The target is the DUF7718 domain-containing protein from a Chloroflexota bacterium.

Target sequence: MRHVEFRRLLEDNIALRVEFDSERGRIIHFVAQLECQFDDDETWIAVVRYDTAHGYAHRDTMHPHQREEKTRMTMQDYNEAFTMAVNDIVGRRREYYRRYETWLKK

Starting nanobody, 118 residues, numbered sequentially from 1: QVQLVESGGGLVQPGGSLRLSCAASGFSISGYWMNWYRQVPGQGLEWVTSILEDGSTYYADSVKGRFTVSRDNPKSTVSLQMNSLKPEDTGVYYCMALGLEPGAEDHWGQGTQVTVSS

Predicted complex (target, then binder):
């Protein structure tokens, strides 16, 4: 079994956190999380999280003032789901940042 | 200096084909996920396809069966064969190299325009 875990800055105030275990090239479970800092706060906040915690791949959309929203991913293949999750976070990182920032200021 | 350069975009009629190319310089693509994104005016980036360092390929549902991604690590190039093109495939296509190791950086190309219109 292979374990990978790392955290990497995408921009000064936006980071990608990744964790997965794989066996023979097949992902067993994963986490991909977008973390952001807002204003002068040094706290890193989870904004979007993809994971397999309940035995299927899903996305959690975090909200500062209400419950997180959970959305099940349609694909069954975890390699495909993880690839999509990471690319969604990287490609839409600024959109997710601004959306959460707008929610914070309400 | 690190660079990705896309080419092969253009104007094509619905049902037509195009082949995009992405050439990397200043780094080895062999350890990278190579990705294609597209952007339609007034919308955010949409993921299109990835080819991982081991050659595994993944596609967005909207392009499965029509697009094929490939990589040539010795030549530091990635290609995207686009068949059965539709007007909704119109956009600027970006190549992106994603490193998933600590300290790795992501690299983006400048984009190439694809227009599918009668």
């Amino acid at each position: 079994m292979r374990h990978v875990e790392f955290r990497r800055l995408l921009e000064d105030n936006i980071a990608l956190r990744v964790e997965f275990d794989s066996e023979r090239g097949r992902i067993i479970h994963f986490v991909a999380q977008l973390e952001c800092q807002f204003d002068d706060d040094e706290t890193w906040i989870a904004v979007v999280r993809y994971d397999t915690a309940h035995g299927y791949a899903h996305r959690d959309t975090m909200h500062p003032h209400q419950r997180e929203e959970k959305t099940r991913m349609t694909m069954q293949d975890y390699n495909e789901a993880f690839t999509m999750a990471v690319n969604d976070i990287v490609g839409r990182r600024r959109e997710y940042y601004r959306r959460y920032e707008t929610w914070l200021k309400k | 200096q690190v660079q990705l350069v896309e080419s092969g975009g253009g104007l094509v009629q619905p049902g037509g084909s195009l082949r995009l190319s992405c050439a990397a310089s200043g780094f080895s693509i062999s350890g990278y996920w190579m990705n294609w994104y597209r952007q339609v005016p007034g919308q955010g980036l949409e993921w299109v396809t990835s080819i991982l360092e081991d050659g595994s390929t993944y596609y967005a549902d909207s392009v499965k069966g029509r697009f094929t991604v490939s990589r040539d690590n010795p030549k530091s190039t990635v290609s995207l064969q686009m068949n059965s093109l539709k007007p909704e495939d119109t956009g600027v296509y970006y190549c992106m190299a994603l490193g998933l190791e600590p300290g790795a950086e992501d690299h983006w190309g400048q984009g190439t325009q694809v227009t599918v219109s009668s």

Every structure and every binding result described here was computed by a model; none was measured in an experiment.

### Trial 1: Y58→D

The first mutant carried a single edit to the starting design, Y58→D in CDR2, and its predicted binding was greatly reduced. In the starting design, the binder's Y58 lay against the target's N79, E80 and T83, which sit together on a helix. With D58 the model could not settle on a reliable placement, so no new contacts can be described. A likely reason is charge: aspartate replaces a broad aromatic ring with a small, negatively charged group, close to the target's own negative E80. The starting design remained the running best.

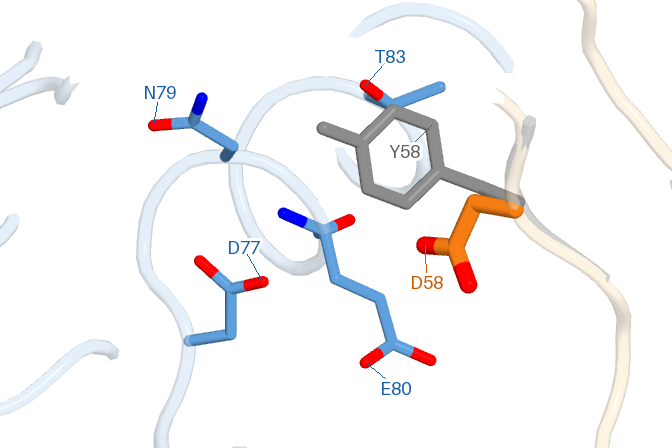
The Y58→D edit laid onto the earlier design's pose, with the old side chain in gray, the new one in orange and the target's D77, N79, E80 and T83 in blue. Only one of the repeated predictions is pictured each time, with dashes for its possible hydrogen bonds; the text counts only contacts that most of the models share.

### Trial 2: L100→Y

This mutant changed one CDR3 residue of the starting design, L100→Y, and was predicted to bind far worse. The binder's L100 had been packed against the target's F6, an aromatic residue on a strand. Once tyrosine took its place, the modelled complex was no longer trustworthy. Tyrosine is larger than leucine and carries a polar hydroxyl, so it may fit poorly where a compact, oily side chain had been. The edit was dropped.

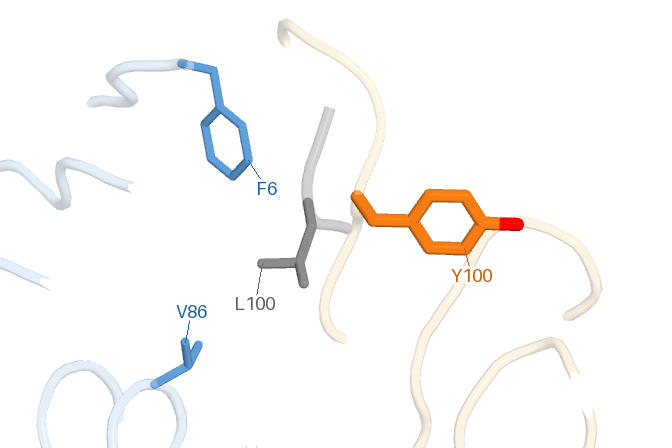
The L100→Y edit laid onto the earlier design's pose, with the target's F6 and V86.

### Trial 3: N35→T, S50→G and L100→Y

Three edits to the starting design were made together: N35→T in CDR1, S50→G in CDR2 and L100→Y in CDR3. Predicted binding fell by a large margin. Before the edits, the binder's N35 made only marginal contact with the target's N87, S50 hydrogen-bonded to that same N87, and L100 packed on F6. None of the three replacements could be placed with confidence. L100→Y had done comparable harm alone, so it may account for much of the loss, but this mutant cannot show what the other two edits contributed. The starting design stayed the running best.

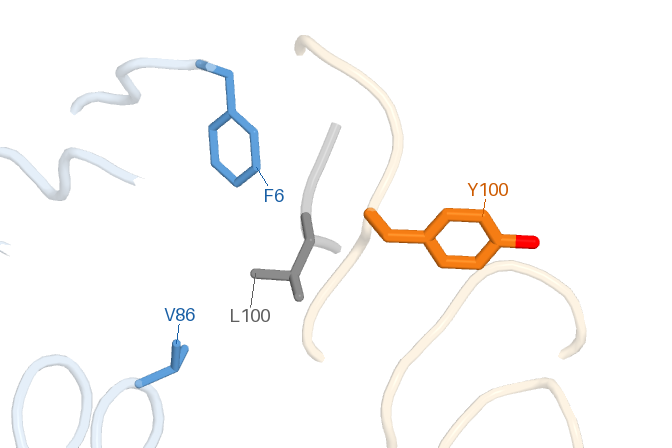
The L100→Y edit from this mutant laid onto the earlier design's pose, with the target's F6 and V86.

### Trial 4: Y59→E

Here the only edit was Y59→E, in CDR2 beside Y58, and the mutant was predicted to bind much worse than the running best. Neither the original tyrosine nor the new glutamate had a lasting contact with the target. The contacts therefore do not explain the result. It is a reminder that a residue can matter to a prediction without touching the partner. Y59 was kept.

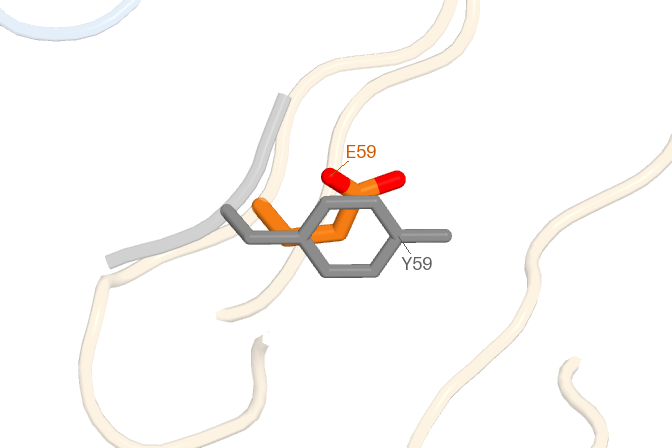
The Y59→E edit, where no target residue is close enough to be drawn.

### Trial 5: L100→T

In this mutant L100→T was the sole edit, and predicted binding again dropped steeply. The leucine's packing on the target's F6 was replaced by a threonine that the model could not position reliably. Threonine is smaller than leucine and partly polar, so it probably offers F6 less oily surface. Tyrosine had failed here as the larger option, and threonine now did so as the smaller one. The running best was still the starting design.

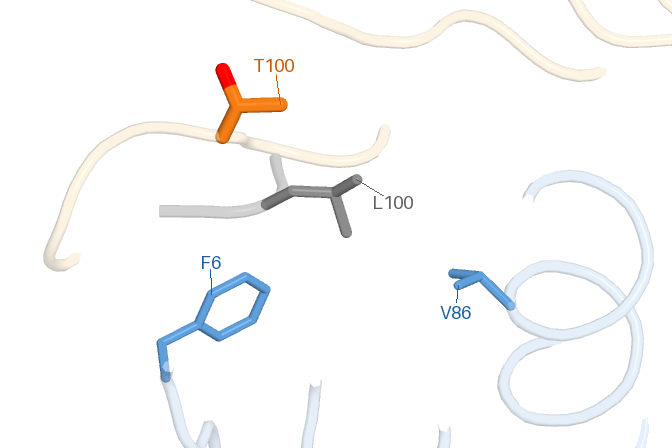
The L100→T edit laid onto the earlier design's pose, with the target's F6 and V86.

### Trial 6: S50→G

With the single CDR2 edit S50→G, the mutant was predicted to bind far less well. The binder's S50 had hydrogen-bonded to the target's N87, a polar residue on a helix. Glycine has no side chain with which to make such a bond, which is the simplest inference for the loss, although the new complex had no dependable pose to confirm it. This trial isolates an edit seen earlier only in company: S50→G was harmful by itself. Serine stayed at position 50.

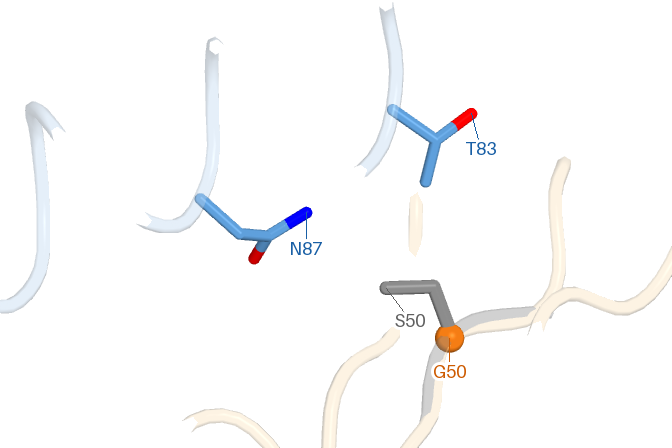
The S50→G edit laid onto the earlier design's pose, with the target's T83 and N87.

### Trial 7: N35→V, L52→A and L100→S

This mutant combined N35→V in CDR1, L52→A in CDR2 and L100→S in CDR3, and its predicted binding was far below that of the running best. In the starting design, N35 and L52 made only slight contact with the target's N87 and T83 respectively, while L100 packed on F6. All three new residues lacked a reliable placement. Serine is small and polar, so the loss of leucine's oily bulk at position 100 is a plausible contributor, but the three effects cannot be separated. No edit was carried forward.

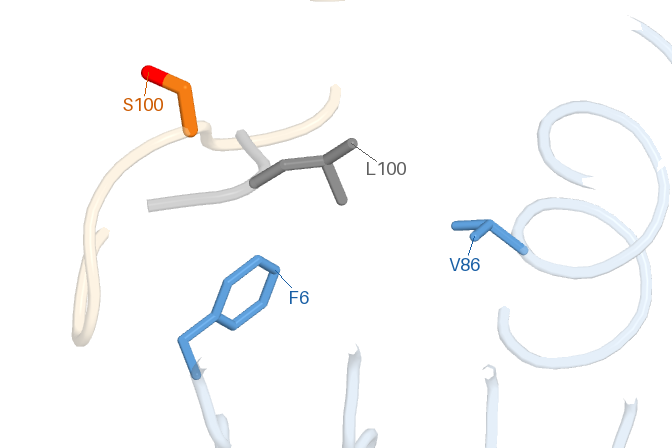
The L100→S edit from this mutant laid onto the earlier design's pose, with the target's F6 and V86.

### Trial 8: D106→Q

The edit D106→Q, near the end of CDR3, gave a mutant with strongly reduced predicted binding. The binder's D106 had formed a salt bridge with the target's R8, pairing a negative charge with a positive one. Glutamine is polar but uncharged, so it cannot restore that pairing, and this probably contributed to the loss. The model gave no firm position for Q106. The running best kept its aspartate.

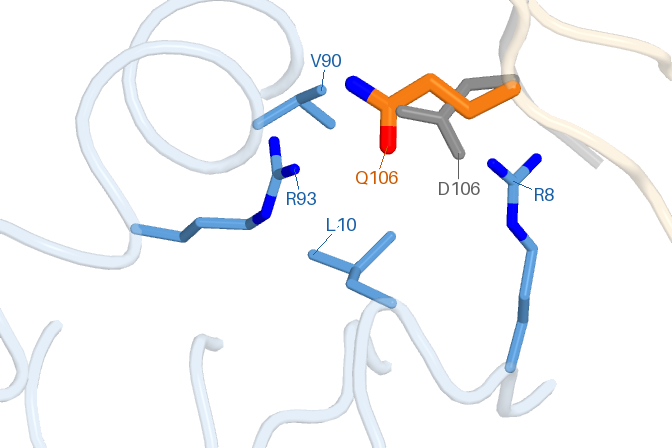
The D106→Q edit laid onto the earlier design's pose, with the target's R8, L10, V90 and R93.

### Trial 9: L52→F, Y58→I and G99→D

Two CDR2 edits, L52→F and Y58→I, were joined by G99→D in CDR3, and the resulting mutant was predicted to bind far worse. Previously the binder's L52 only grazed the target's T83, Y58 lay against N79, E80 and T83, and G99 used its backbone to hydrogen-bond to R8. None of these contacts could be confirmed in the mutant, whose pose was uncertain. Isoleucine lacks tyrosine's aromatic ring, which may have hurt, but the trial cannot assign blame among the three edits. The starting design was retained.

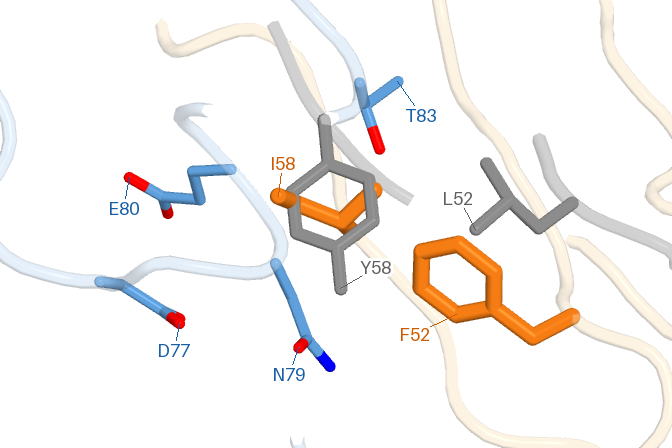
The Y58→I and L52→F edits, with the target's D77, N79, E80 and T83.

### Trial 10: L52→K

A single CDR2 edit, L52→K, gave a mutant whose predicted binding was improved over the running best. The binder's L52 had made only glancing contact with the target's T83. K52 both hydrogen-bonded to T83 and packed against it. Lysine is long and ends in a polar, charged group, so it probably suits a polar threonine better than oily leucine does. K52 was carried forward, and the starting design plus L52→K became the running best.

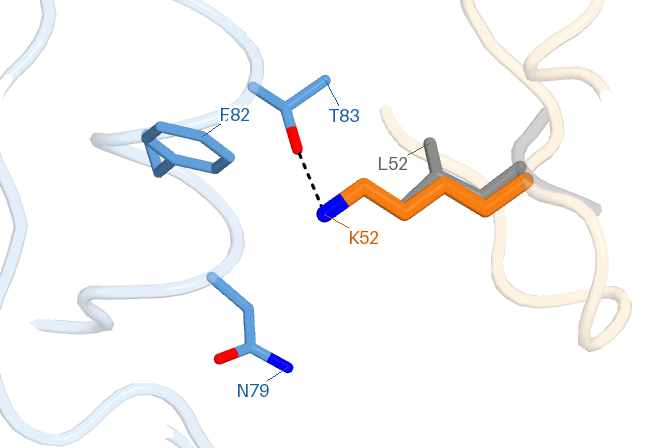
The L52→K edit, with the target's N79, F82 and T83.

### Trial 11: Y58→F

Made on the new running best, the edit Y58→F lowered predicted binding, though not as drastically as Y58→D had in the starting design. F58 still packed on the target's N79, E80 and T83, just as Y58 had. The only chemical difference is tyrosine's hydroxyl, whose loss may matter among these partly polar neighbors, but the listed contacts do not show how. Y58 stayed in the running best.

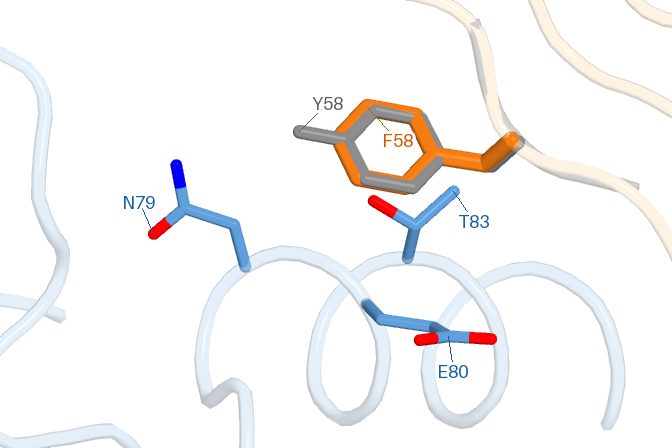
The Y58→F edit, with the target's N79, E80 and T83.

### Trial 12: S28→T, Y58→F and G99→W

This mutant added S28→T in CDR1, Y58→F in CDR2 and G99→W in CDR3 to the running best, and it was predicted to bind far better. Position 28 had no stable target contact before or after. F58 kept the packing on the target's N79, E80 and T83, and W99 kept the backbone hydrogen bond to R8 that G99 had made. Elsewhere, the binder's L100 now also packed on F82 and V86, and E101 packed on F6. This wider oily contact may help explain the gain. Y58→F had reduced predicted binding alone, so the improvement seems to depend on S28→T, G99→W or the combination, and the trial cannot say which. All three edits were carried forward alongside K52.

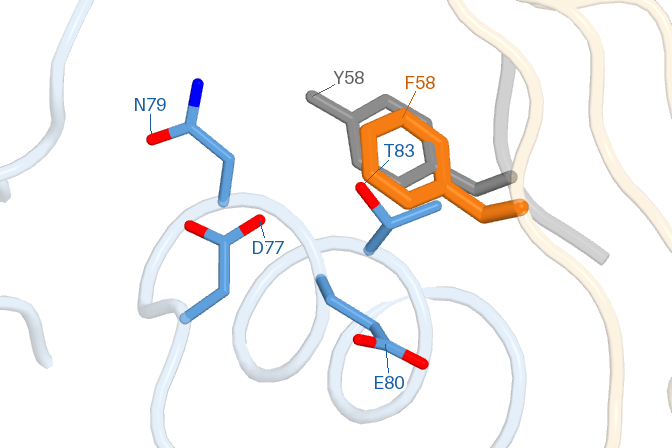
The Y58→F edit from this mutant, with the target's D77, N79, E80 and T83.

### Trial 13: S50→I, E101→D and P102→K

Starting from the updated running best, S50→I in CDR2 was combined with E101→D and P102→K in CDR3. Predicted binding was heavily reduced. The binder's S50 had hydrogen-bonded to the target's N87, E101 had formed a salt bridge with R2 while packing on F6, and P102 had packed on F6 and R8. The mutant's pose was too uncertain to show what replaced these contacts. One possible problem is that P102→K sets a positive charge near the positive R8, but no edit can be singled out. The running best was unchanged.

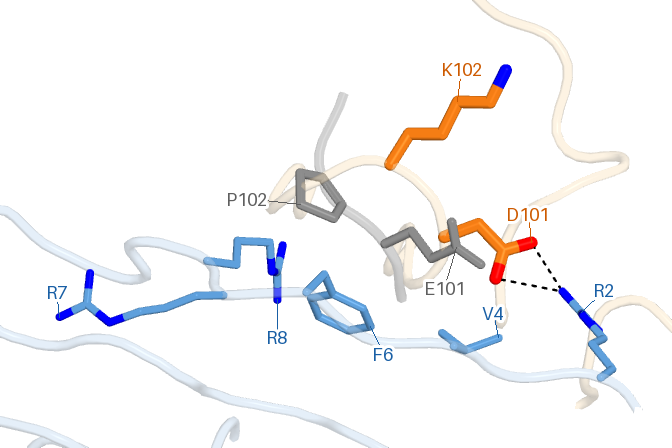
The E101→D and P102→K edits, with the target's R2, V4, F6, R7 and R8.

### Trial 14: W99→R

When W99→R was made in CDR3 of the running best, predicted binding was essentially unchanged. R99 kept the backbone hydrogen bond to the target's R8, and the binder's A104 gained one of its own to the same residue. Against that, L100 lost its packing on V86, E101 on F6 and P102 on R8. These gains and losses may roughly offset each other. The result also suggests that an aromatic ring at position 99 is not essential. The edit was not adopted, so W99 remained.

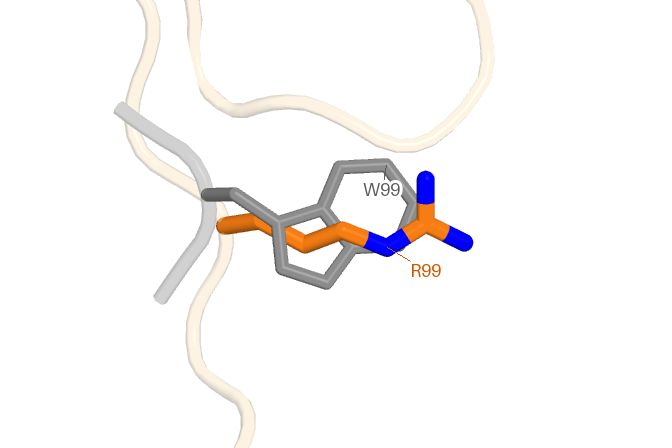
The W99→R edit, where no target residue is close enough to be drawn.

### Trial 15: P102→F, A104→E and D106→T

Three CDR3 edits, P102→F, A104→E and D106→T, were made together on the running best, and the mutant was predicted to bind far worse. The binder's P102 had packed on the target's F6 and R8, A104 had touched R8 only lightly, and D106 had held a salt bridge with R8. No reliable pose emerged for the replacements. Threonine is uncharged, so D106→T removes a charge pairing, as D106→Q did, and may have contributed. The other two edits remain untested alone. None was kept.

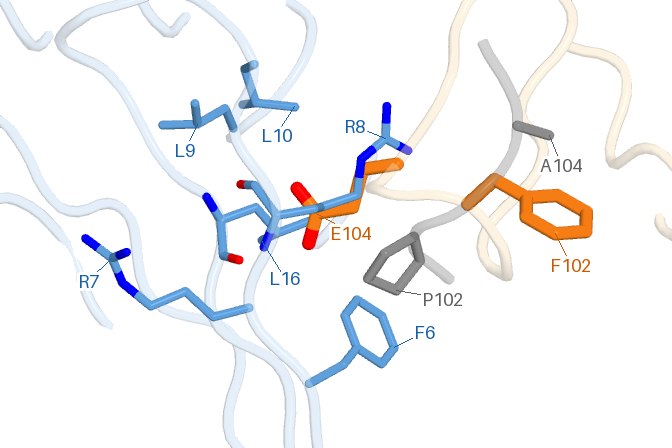
The P102→F and A104→E edits laid onto the earlier design's pose, with the target's F6, R7, R8, L9, L10 and L16.

### Trial 16: L100→W

The edit L100→W, again in CDR3, left the mutant with much poorer predicted binding than the running best. This time the contacts could be seen. The binder's L100 had packed on the target's F6, F82 and V86, whereas W100 packed on V4, F6 and F20. Contact with the helix residues F82 and V86 was gone, as was P102's packing on R8. Tryptophan is oily but much bulkier than leucine, so size is the likely difficulty. Leucine was retained.

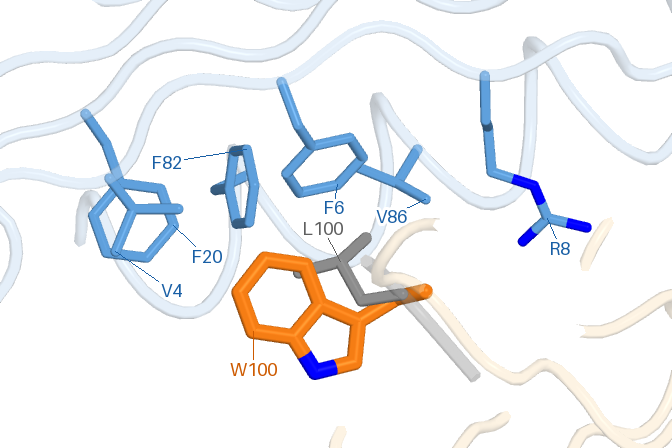
The L100→W edit, with the target's V4, F6, R8, F20, F82 and V86.

### Trial 17: W33→T

The edit W33→T in CDR1 of the running best produced a large loss in predicted binding. The binder's W33 had packed on the target's F82, T83 and V86, all on one helix. T33 had no lasting contact with the target, and K52 lost both its hydrogen bond to T83 and its packing there. The binder's D61 also moved out of the neighborhood of E80, a pairing of like charges that should not be missed. Threonine has far less surface than tryptophan and no aromatic ring, which probably explains the lost packing. W33 stayed.

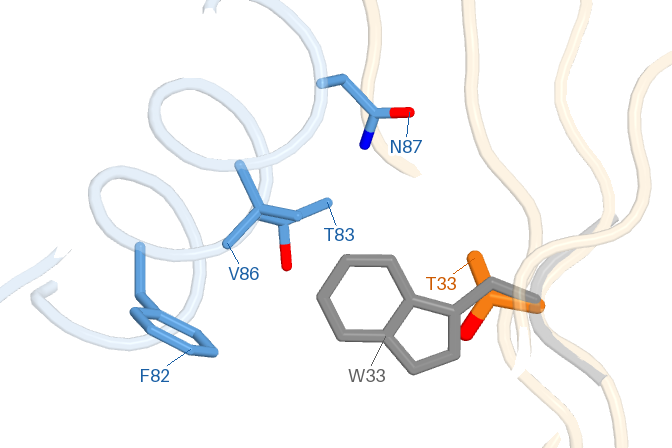
The W33→T edit, with the target's F82, T83, V86 and N87.

The overall best was therefore the mutant from trial 12, which differs from the starting design by S28→T, L52→K, Y58→F and G99→W. It was predicted to bind far better than the starting design.

Final sequence: QVQLVESGGGLVQPGGSLRLSCAASGFTISGYWMNWYRQVPGQGLEWVTSIKEDGSTFYADSVKGRFTVSRDNPKSTVSLQMNSLKPEDTGVYYCMALWLEPGAEDHWGQGTQVTVSS

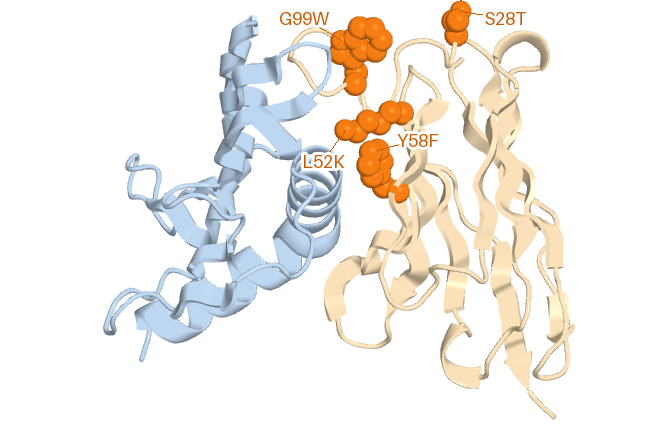
The whole final complex, with the target in pale blue, the binder in pale orange and the side chains that differ from the start shown as orange spheres.

### What this target wants from a binder

The predictions favor an oily core with polar and charged contacts around it. At position 100, they favor leucine, which reaches the target's F6, F82 and V86 in the final design. Tyrosine, threonine and tryptophan each failed there alone, so both polar and much bulkier side chains are best avoided. At position 33, they favor a broad aromatic residue against F82, T83 and V86; threonine was too little.

In CDR2, the predictions favor serine at 50, which can bond to N87, and lysine at 52, which can reach T83. Glycine at 50 was harmful alone. Position 58 calls for an aromatic ring beside N79, E80 and T83, and a negative charge should be avoided there. The choice between tyrosine and phenylalanine is less clear: phenylalanine was worse alone, yet it belongs to the best combination. Glutamate at 59 is also best avoided, for reasons the contacts do not reveal.

In CDR3, a negative charge at 106 is favored to pair with R8, since neutral glutamine lost heavily. E101 pairs with R2 and P102 packs on F6 and R8, so keeping both is prudent, though their replacements were tested only in groups. Position 99 accepts tryptophan or arginine about equally, with its backbone bonded to R8 in either case. How much tryptophan itself added to the final design, as opposed to its companion edits, remains open.